Mutating a minibinder against aspartate racemase

The target is aspartate racemase from Alkaliphilus serpentinus, or possibly one domain of it. Its binding site centres on a helix bearing both hydrophobic and acidic side chains, flanked by a loop near the start of the chain and a polar patch.

Target sequence: MCFNELKKEINIPILNIIDETIKKVGSNRKITIFATETTFNSGLYQEGLSNSDNQFIFKDSWQERINTIIQMIKETRELYEIGFYWDELIKDAIETDVVDIIIACTDLSVLKNNFSDKVNFIDSSQVLAESVEKEYLKY

Starting binder, 63 residues: QRSRRELKDALERAVAQDTGDASPSMMRILSLLFERLGPYIEGLSEEEQIEEFVRIFRAIAKV

Backbone model:
Amino acid sequence: MCFNELKKEINIPILNIIDETIKKVGSNRKITIFATETTFNSGLYQEGLSNSDNQFIFKDSWQERINTIIQMIKETRELYEIGFYWDELIKDAIETDVVDIIIACTDLSVLKNNFSDKVNFIDSSQVLAESVEKEYLKY
Amino acid sequence: QRSRRELKDALERAVAQDTGDASPSMMRILSLLFERLGPYIEGLSEEEQIEEFVRIFRAIAKV
């Protein structure tokens, strides 16, 4: 009998990146989201956040700035150059008194998030990976 | 002896074959999972690590 061929069976529940990310936001918070225009326009994050007395804050000019940053990343521009525009966007969000910035674009996840002493960052891809790890460790 | 990078490349190919999805977004998620879960599966053979990772990845709803 070869007991060494027995493998641990992993039965992780199906995890949804949007649902897991929304769980990280409390209630009664001022929140913004930095995502692709497609993700933003889907309304799924906004809908999920509305159920907890949260305030969603987003300025009209921000989406075009986010789109430009994503394009710079795809063009493999230097991260320090992109970081200047990213830092300016974060600073502008902080001036609106948001306390949580959701980053819901895997392209944006490569950027360094300065000002974490002033605002909380919730990165959807990191949250999903953490949720998967937590479920894996239960068994 | 495969390097850690070569193992990651093999995992990416296996996941793409299993799911039919090789998008950059999916590959970034896989990279994050590889980093976080590596310590828990590194004692398995390379074949077993690939099988385990494919099972884990099937549990993720599409991003």
């Amino acid at each position: 009998m070869c007991f060494n061929e027995l493998k641990k069976e992993i039965n992780i529940p199906i995890l949804n990146i949007i649902d897991e990310t929304i769980k990280k936001v409390g209630s009664n918070r001022k929140i913004t989201i930095f995502a692709t225009e497609t993700t933003f326009n889907s309304g799924l994050y906004q809908e999920g956040l509305s159920n907890s007395d949260n305030q969603f804050i987003f300025k009209d000019s921000w989406q075009e700035r986010i789109n430009t940053i994503i394009q710079m990343i795809k063009e493999t521009r230097e991260l320090y150059e992109i970081g200047f525009y990213w830092d300016e966007l974060i600073k502008d969000a902080i001036e609106t008194d948001v306390v949580d910035i959701i980053i819901a674009c895997t392209d944006l996840s490569v950027l360094k998030n300065n000002f974490s002493d002033k605002v909380n960052f919730i990165d959807s891809s990191q949250v999903l990976a953490e949720s998967v790890e937590k479920e894996y460790l239960k068994y | 002896q495969r390097s850690r990078r070569e193992l990651k490349d093999a995992l990416e190919r296996a996941v793409a074959q299993d799911t039919g999805d090789a998008s950059p977004s999916m590959m970034r998620i896989l990279s994050l999972l590889f980093e976080r879960l590596g310590p828990y599966i590194e004692g398995l053979s390379e074949e077993e690590q690939i099988e385990e990772f494919v099972r884990i990845f099937r549990a993720i709803a599409k991003v």

All structures and outcomes here are computed predictions, not measurements. Each mutant is made from the best binder so far, called the incumbent, and compared with it. Mutations are always in the binder, which initially meets the target through its second helix, third helix and tail.

The first mutant changes Arg28 to Asn, Ala59 to Lys and Ala61 to Pro. Arg28, in the second helix, forms a salt bridge with target Asp107, while both alanines make backbone hydrogen bonds to target Leu15. In predicted binding, this mutant outperforms the starting design and becomes the incumbent. Asn28 hydrogen-bonds to the backbone of target Ser109 and rests against Val110, and Lys59 pairs with target Glu9. These gains may outweigh the lost bonds, though no one mutation can be credited.

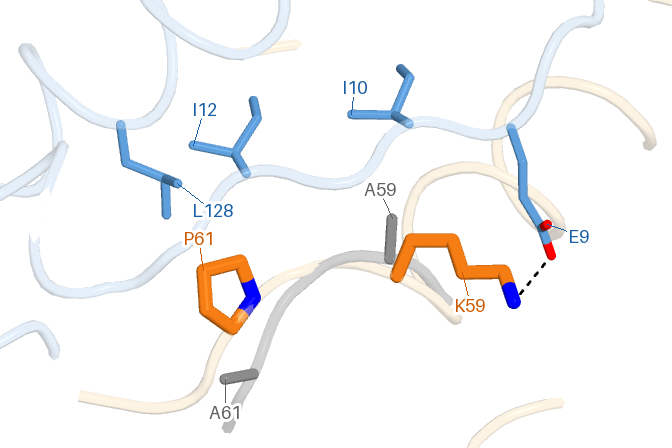
Ala59 to Lys and Ala61 to Pro, with old side chains in gray, new ones in orange, and target Glu9, Ile10, Ile12 and Leu128 in blue. Dashes in these pictures mark polar contacts in a single prediction; the discussion ignores those that don't recur across predictions.

The next mutant changes Leu32 to His, Ile41 to Leu and Ile56 to Phe. Leu32 lies against target Ser125 and Gln126, Ile41 against target Tyr136, and Ile56 against target Ile10. The modelled complex appears much less stable than the incumbent's. No reliable pose emerges, so a polar histidine or an oversized phenylalanine can only be suspected.

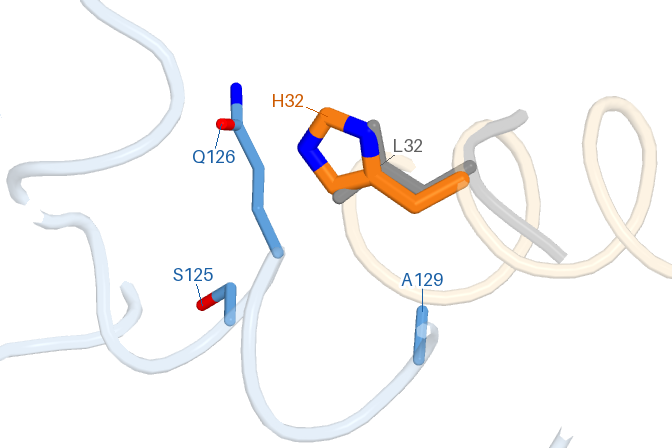
Leu32 to His, beside target Ser125, Gln126 and Ala129.

Arg36 to Ile and Tyr40 to Gly alter successive turns of the second helix. Both original residues bond to target Glu133, and the tyrosine also covers target Tyr136 and Leu137. This mutant is expected to bind far less tightly than the incumbent. It cannot be placed with confidence, but neither replacement has a side chain that could bond to the glutamate, and glycine may also loosen the helix.

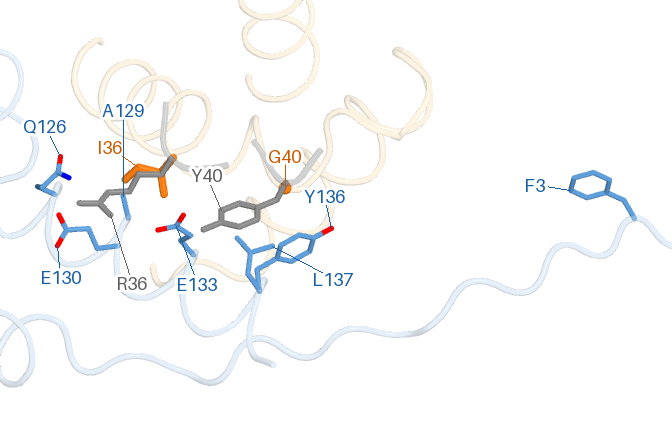
Arg36 to Ile and Tyr40 to Gly, near target Glu130, Glu133, Tyr136 and Leu137.

Arg36 to Ile is next paired with Ser25 to Lys. Ser25, near the start of the second helix, touches target Thr106 and hydrogen-bonds to target Asp107. The complex is predicted to form less readily than the incumbent's. Both new side chains keep the old neighbours, but the hydrogen bond and the salt bridge to target Glu133 disappear, suggesting that packing alone does not replace them.

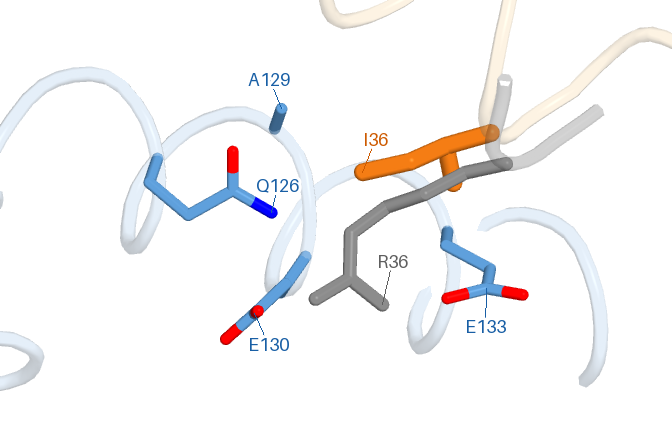
Arg36 to Ile, beside target Ala129, Glu130 and Glu133.

Another mutant changes Arg36 to Gln, opposite target Glu133, and Ile56 to Val, where the third helix meets target Ile10. Relative to the incumbent, predicted binding is severely compromised. There is no dependable pose to explain this, although glutamine lacks arginine's charge and valine has less reach than isoleucine.

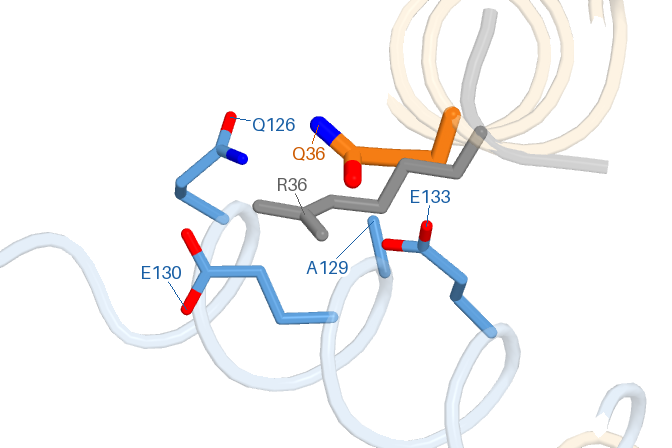
Arg36 to Gln, beside target Ala129, Glu130 and Glu133.

Ser25 to Gly and Val63 to Gln change two residues touching target Thr106, the serine also bonding to target Asp107. The pair is predicted to enhance affinity greatly, and this mutant becomes the incumbent. Gly25 bonds to target Asp107 through its backbone, and Gln63 stays against target Thr106. Binder Pro24 now reaches target Ile73, and binder Leu37 reaches target Val132. Glycine may allow a closer approach, and glutamine may suit the polar patch, but their effects cannot be separated.

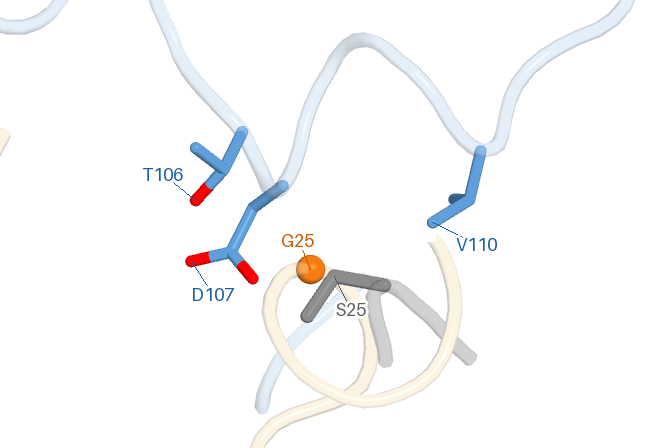
Ser25 to Gly, beside target Thr106, Asp107 and Val110.

The following mutant changes Leu32 to Tyr and Arg55 to Glu. Leu32 sits against target Ser125, Gln126 and Ala129, while Arg55, in the third helix, lies near the like charge of target Lys7. Its computed binding falls far short of the incumbent's. Tyr32 hydrogen-bonds to target Glu133, Glu55 finds no lasting partner, and the binder shifts, losing contacts with target Ile73, Asp107 and Val110. The larger ring plausibly levers the start of the second helix out of place.

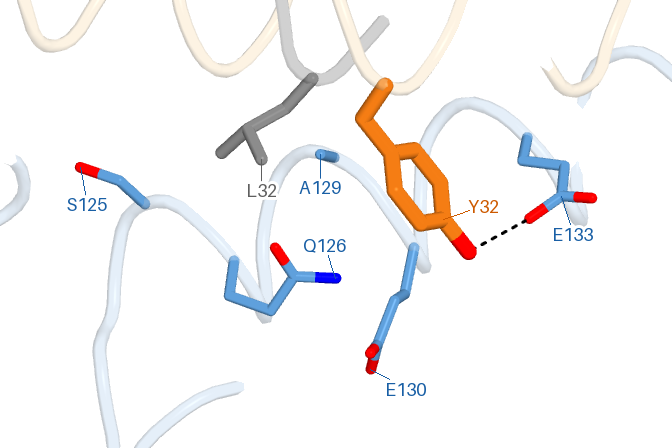
Leu32 to Tyr, among target Ser125, Gln126, Ala129, Glu130 and Glu133.

At the same positions, with the same initial neighbours, come Leu32 to Ile and Arg55 to Gln. Carrying these, the modelled complex appears less stable than the incumbent's. Ile32 touches the same target residues as leucine, and Gln55 makes no persistent contact, so the contacts leave the decline unexplained.

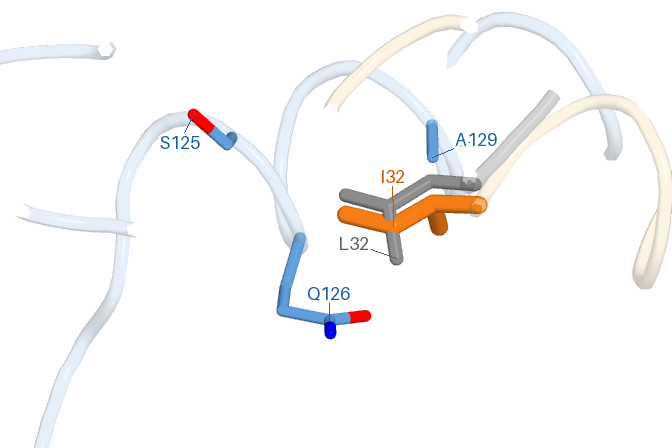
Leu32 to Ile, beside target Ser125, Gln126 and Ala129.

Pro24 to Asp, Leu44 to Met and Lys59 to Ser come together. Pro24 rests on target Ile73, the loop residue Leu44 has no regular partner, and Lys59 now only grazes target Ile12, Ile14 and Leu15. The mutant is expected to bind much less tightly than the incumbent. All three replacements make only glancing contact, and binder Leu37 leaves target Val132. A charged aspartate is probably a poor match for the target's hydrophobic Ile73.

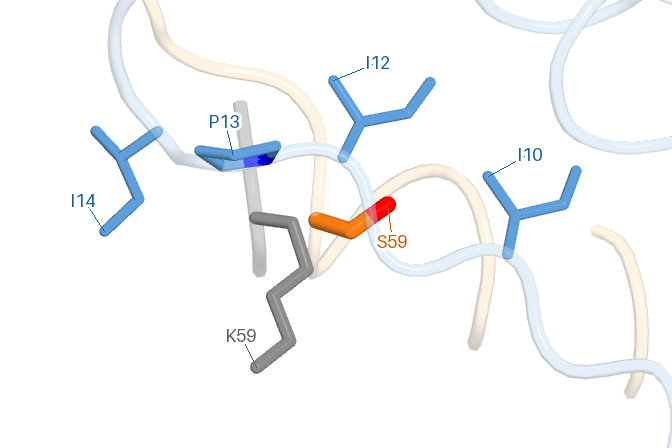
Lys59 to Ser, near target Ile10, Ile12, Pro13 and Ile14.

The next pair is Arg36 to Glu and Lys59 to Gly. In this incumbent, Arg36 forms salt bridges with both Glu130 and Glu133 of the target, while Lys59 skims the region around target Ile12. The complex is predicted to form far less readily. No trustworthy pose results, but repulsion between the new glutamate and the target's acidic pair is a likely contributor.

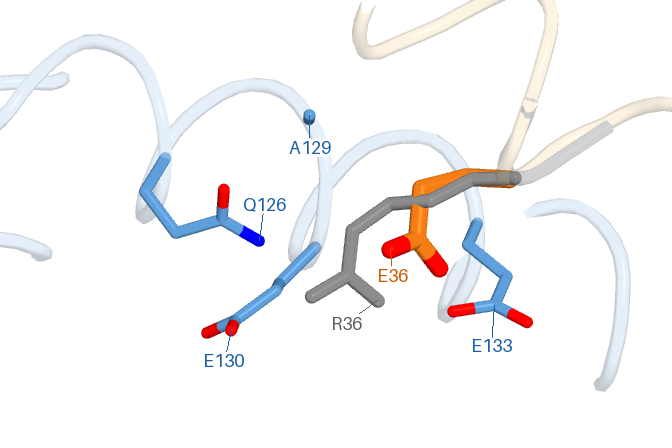
Arg36 to Glu, beside target Ala129, Glu130 and Glu133.

Gly25 to Tyr and Leu44 to Tyr replace the glycine bonded to target Asp107 and a leucine with no steady partner. Predicted binding is compromised relative to the incumbent. Tyr25 lies against target Ile17 and Thr106, and Tyr44 brushes target Leu6 and Lys7. Although binder Lys59 gains packing, binder Pro24, Asn28 and Ile29 each lose some, suggesting that a bulky residue at position 25 displaces its neighbours.

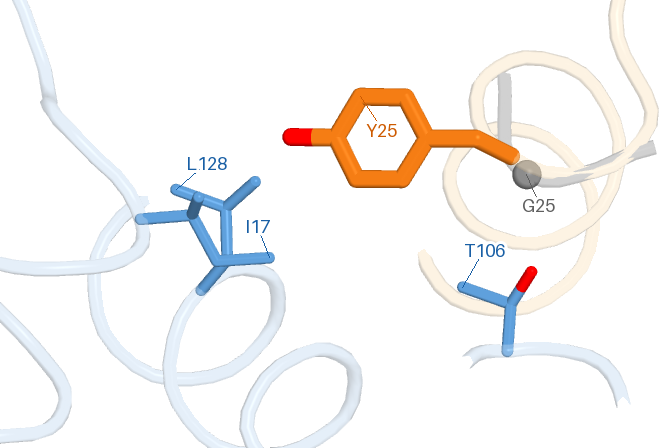
Gly25 to Tyr, near target Ile17, Thr106 and Leu128.

Another mutant combines Pro24 to Ile, Leu37 to Phe and Pro61 to Val. Pro24 meets target Ile73, Leu37 nestles among target Val132, Glu133 and Tyr136, and Pro61 grazes target Leu15. Compared with the incumbent, the combination is predicted to reduce affinity sharply. Without a reliable pose, crowding by phenylalanine and loss of proline rigidity remain conjectures.

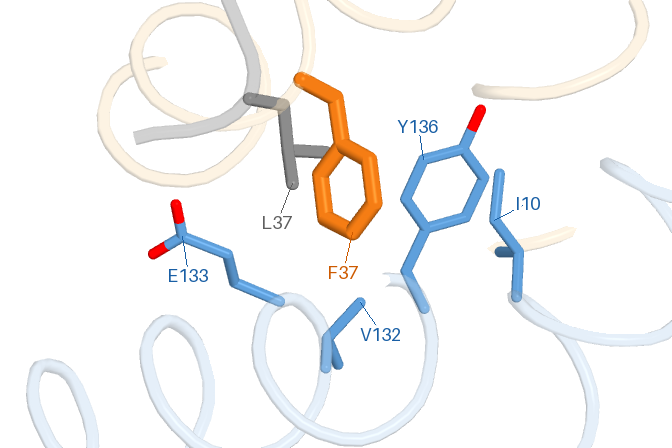
Leu37 to Phe, among target Ile10, Val132, Glu133 and Tyr136.

Next come Ile29 to Met and Lys62 to Leu. Ile29, in the second helix, touches target Thr106 and Leu128, whereas Lys62 in the tail has no lasting contact. This mutant outperforms the incumbent in predicted binding and replaces it. Met29 spreads across target Ser125, Leu128 and Ala129, while Leu62 only brushes target Thr106 and Leu128. Binder Gly25 loses its hydrogen bond, but binder Pro24, Arg55 and Pro61 gain contacts with target Thr76, the Lys8 backbone and Ile12, respectively. Flexible methionine may fit the target helix better than branched isoleucine, though Leu62 may share the credit.

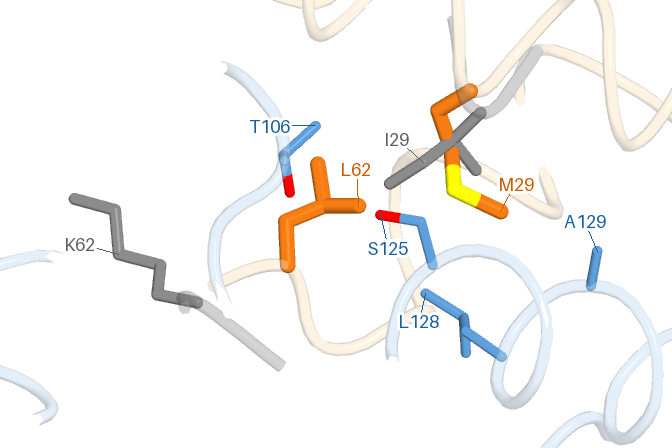
Ile29 to Met and Lys62 to Leu, near target Thr106, Ser125, Leu128 and Ala129.

Arg36 to Val and Ile60 to Val alter the arginine bridging target Glu130 and Glu133 and a tail residue resting on target Leu128. The computed complex appears less stable than the new incumbent's. Val36 touches target Ala129 and Glu133 but cannot form salt bridges. Val60 keeps its partner, yet binder Ile56 slips off target Ile10. Lost charge pairing and looser packing may both contribute.

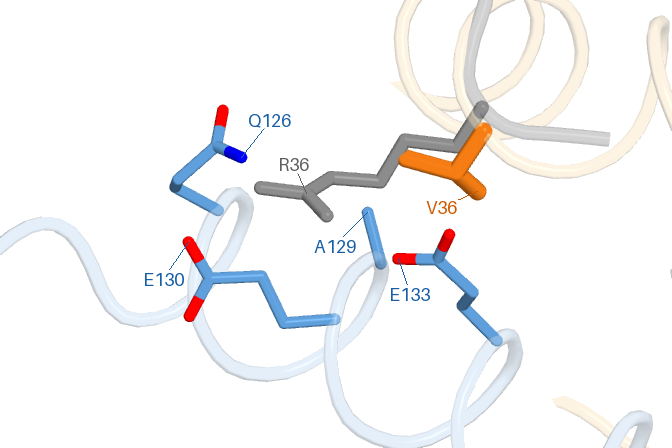
Arg36 to Val, beside target Ala129, Glu130 and Glu133.

Leu32 to Trp and Arg36 to Ala exchange the leucine on target Ser125 and Gln126 and the same bridging arginine. The prediction is that this mutant binds less tightly than the incumbent. Trp32 keeps the leucine's partners and adds target Ser109, but Ala36 scarcely reaches target Glu133, and binder Gln63 loses its packing against target Tyr45. The added bulk apparently does not repay the missing salt bridges.

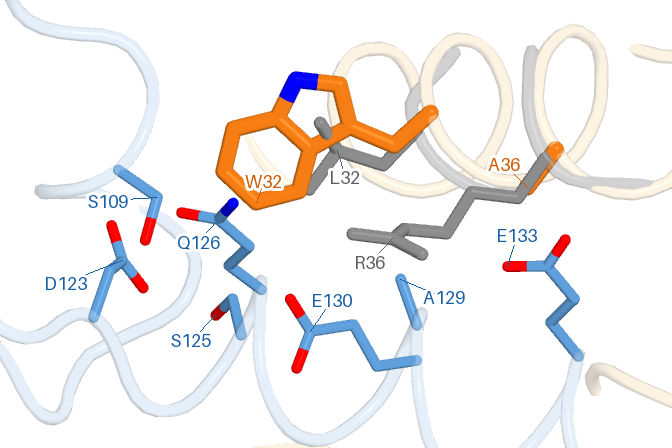
Leu32 to Trp and Arg36 to Ala, near target Ser109, Ser125, Gln126, Glu130 and Glu133.

Pro24 to Leu now accompanies Arg36 to Val. The proline lies against target Ile73 and Thr76, and the arginine against the acidic pair. This complex is predicted to form much less readily than the incumbent's. The salt bridges vanish, and Leu24 retains only target Ile73. The fall is steeper than when Val36 came with Val60, which suggests that proline is valuable at the start of the helix.

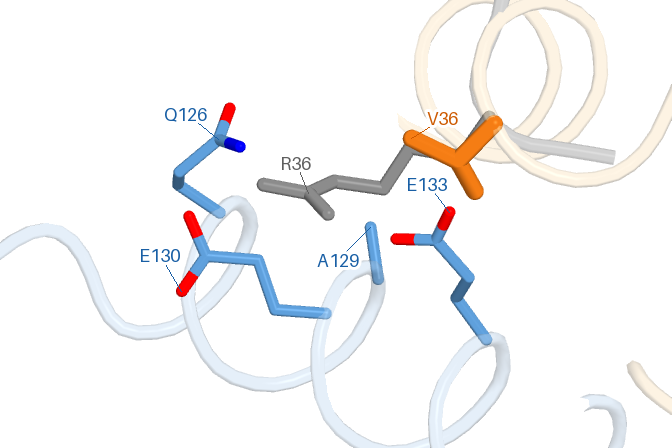
Arg36 to Val, with target Gln126, Ala129, Glu130 and Glu133.

Thr19 to Glu and Ile60 to Val change a first-helix residue with no steady target contact and the isoleucine on target Leu128. Binding is expected to be compromised relative to the incumbent. Glu19 finds no partner, and Val60 stays on target Leu128, but packing is lost elsewhere at target Ile10, Tyr45 and Val132. Both Val60 mutants separate binder Ile56 from target Ile10, hinting that the larger Ile60 supports nearby packing.

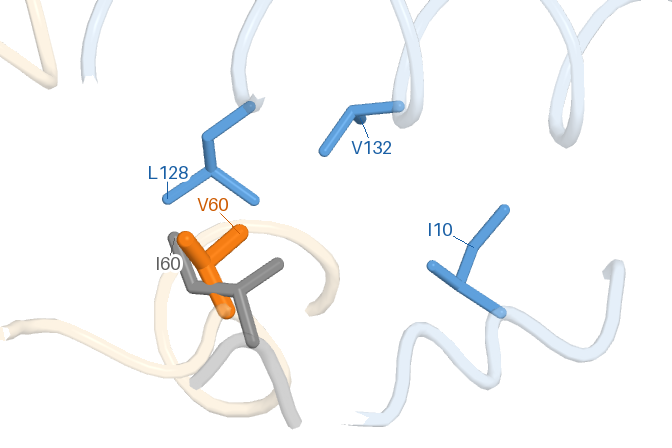
Ile60 to Val, near target Ile10, Leu128 and Val132.

Met26 to Glu and Arg36 to Val replace a second-helix methionine that grazes target Thr106 and the arginine facing the acidic pair. Compared with the incumbent, they are predicted to reduce affinity. Glu26 remains marginal, while the salt bridges go and binder Leu32, Leu33 and Leu37 each lose some packing. Arg36 may therefore help seat the surrounding helix.

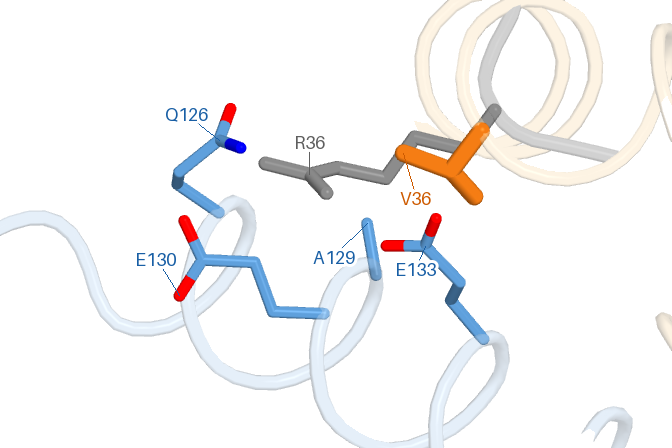
Arg36 to Val, near target Gln126, Ala129, Glu130 and Glu133.

Another mutant changes Ile41 to Lys, Gly43 to Ser and Gln63 to Tyr. Ile41 lightly touches target Tyr136, and the loop residue Gly43 has no regular partner. Gln63 now lies against target Ile14, Tyr45 and Ala104, hydrogen-bonding to target Tyr45 and Ser124 and, through its backbone, to target Thr106. In predicted binding, the mutant greatly underperforms the incumbent. Lys41 gains a hydrogen bond to target Tyr136, but Tyr63 merely rests on target Ile17, and binder Asn28 loses its bond to target Ser109. Loss of the glutamine's polar network is the likeliest cause.

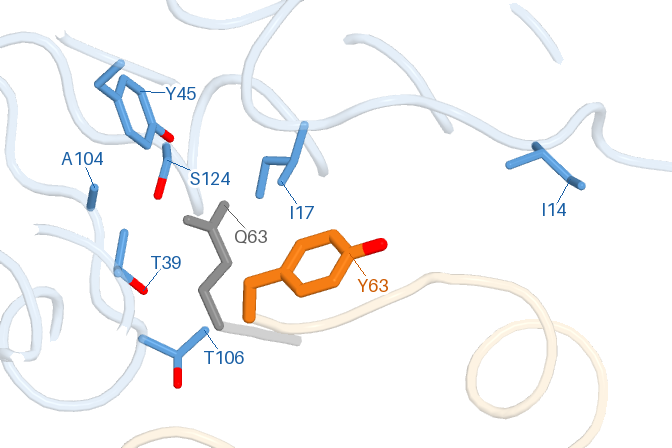
Gln63 to Tyr, among target Ile14, Ile17, Tyr45, Ala104, Thr106 and Ser124.

The best design overall carries Ser25 to Gly, Arg28 to Asn, Ile29 to Met, Ala59 to Lys, Ala61 to Pro, Lys62 to Leu and Val63 to Gln. Its interface is modelled with confidence, and its predicted binding is far better than that of the starting design.

Final sequence: QRSRRELKDALERAVAQDTGDASPGMMNMLSLLFERLGPYIEGLSEEEQIEEFVRIFRKIPLQ

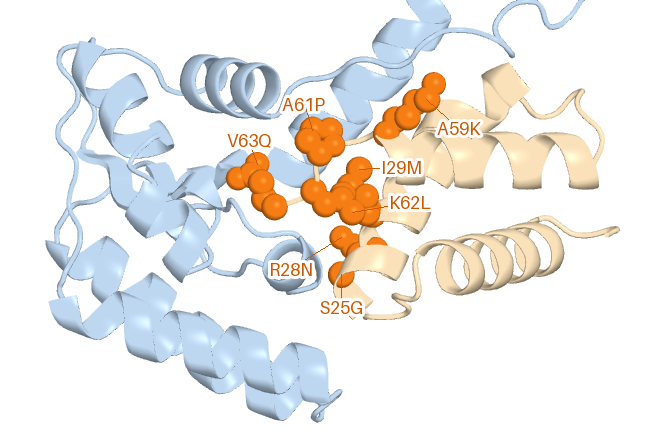
The final complex, with the target in pale blue, the binder in pale orange and side chains that differ from the start as orange spheres.

Against this target, the predictions favor a binder helix that lays Met29, Leu32, Leu33 and Leu37 along the target helix from Ser125 to Tyr136. Beside this hydrophobic strip, they favor a long, positive Arg36 facing target Glu130 and Glu133, with binder Tyr40 bonding to target Glu133 and binder Glu52 to target Tyr136. At the start of the helix, they favor Pro24 against target Ile73 and Thr76, a very small residue at position 25, and Asn28 bonding to the backbone of target Ser109. Toward the tail, nonpolar Ile56, Ile60 and Pro61 cover target Ile10, Ile12, Ile14 and Leu128, while binder Gln63 supplies an amide for target Tyr45 and Ser124.

The predictions disfavor neutral or acidic residues at binder position 36, rings or isoleucine at 32, bulk at 25, shortening Ile60, and replacing Pro24 or Gln63. Because every mutant carries several mutations, each preference is an inference, best supported where it recurs with different companions, as it does for Pro24, Leu32 and Arg36.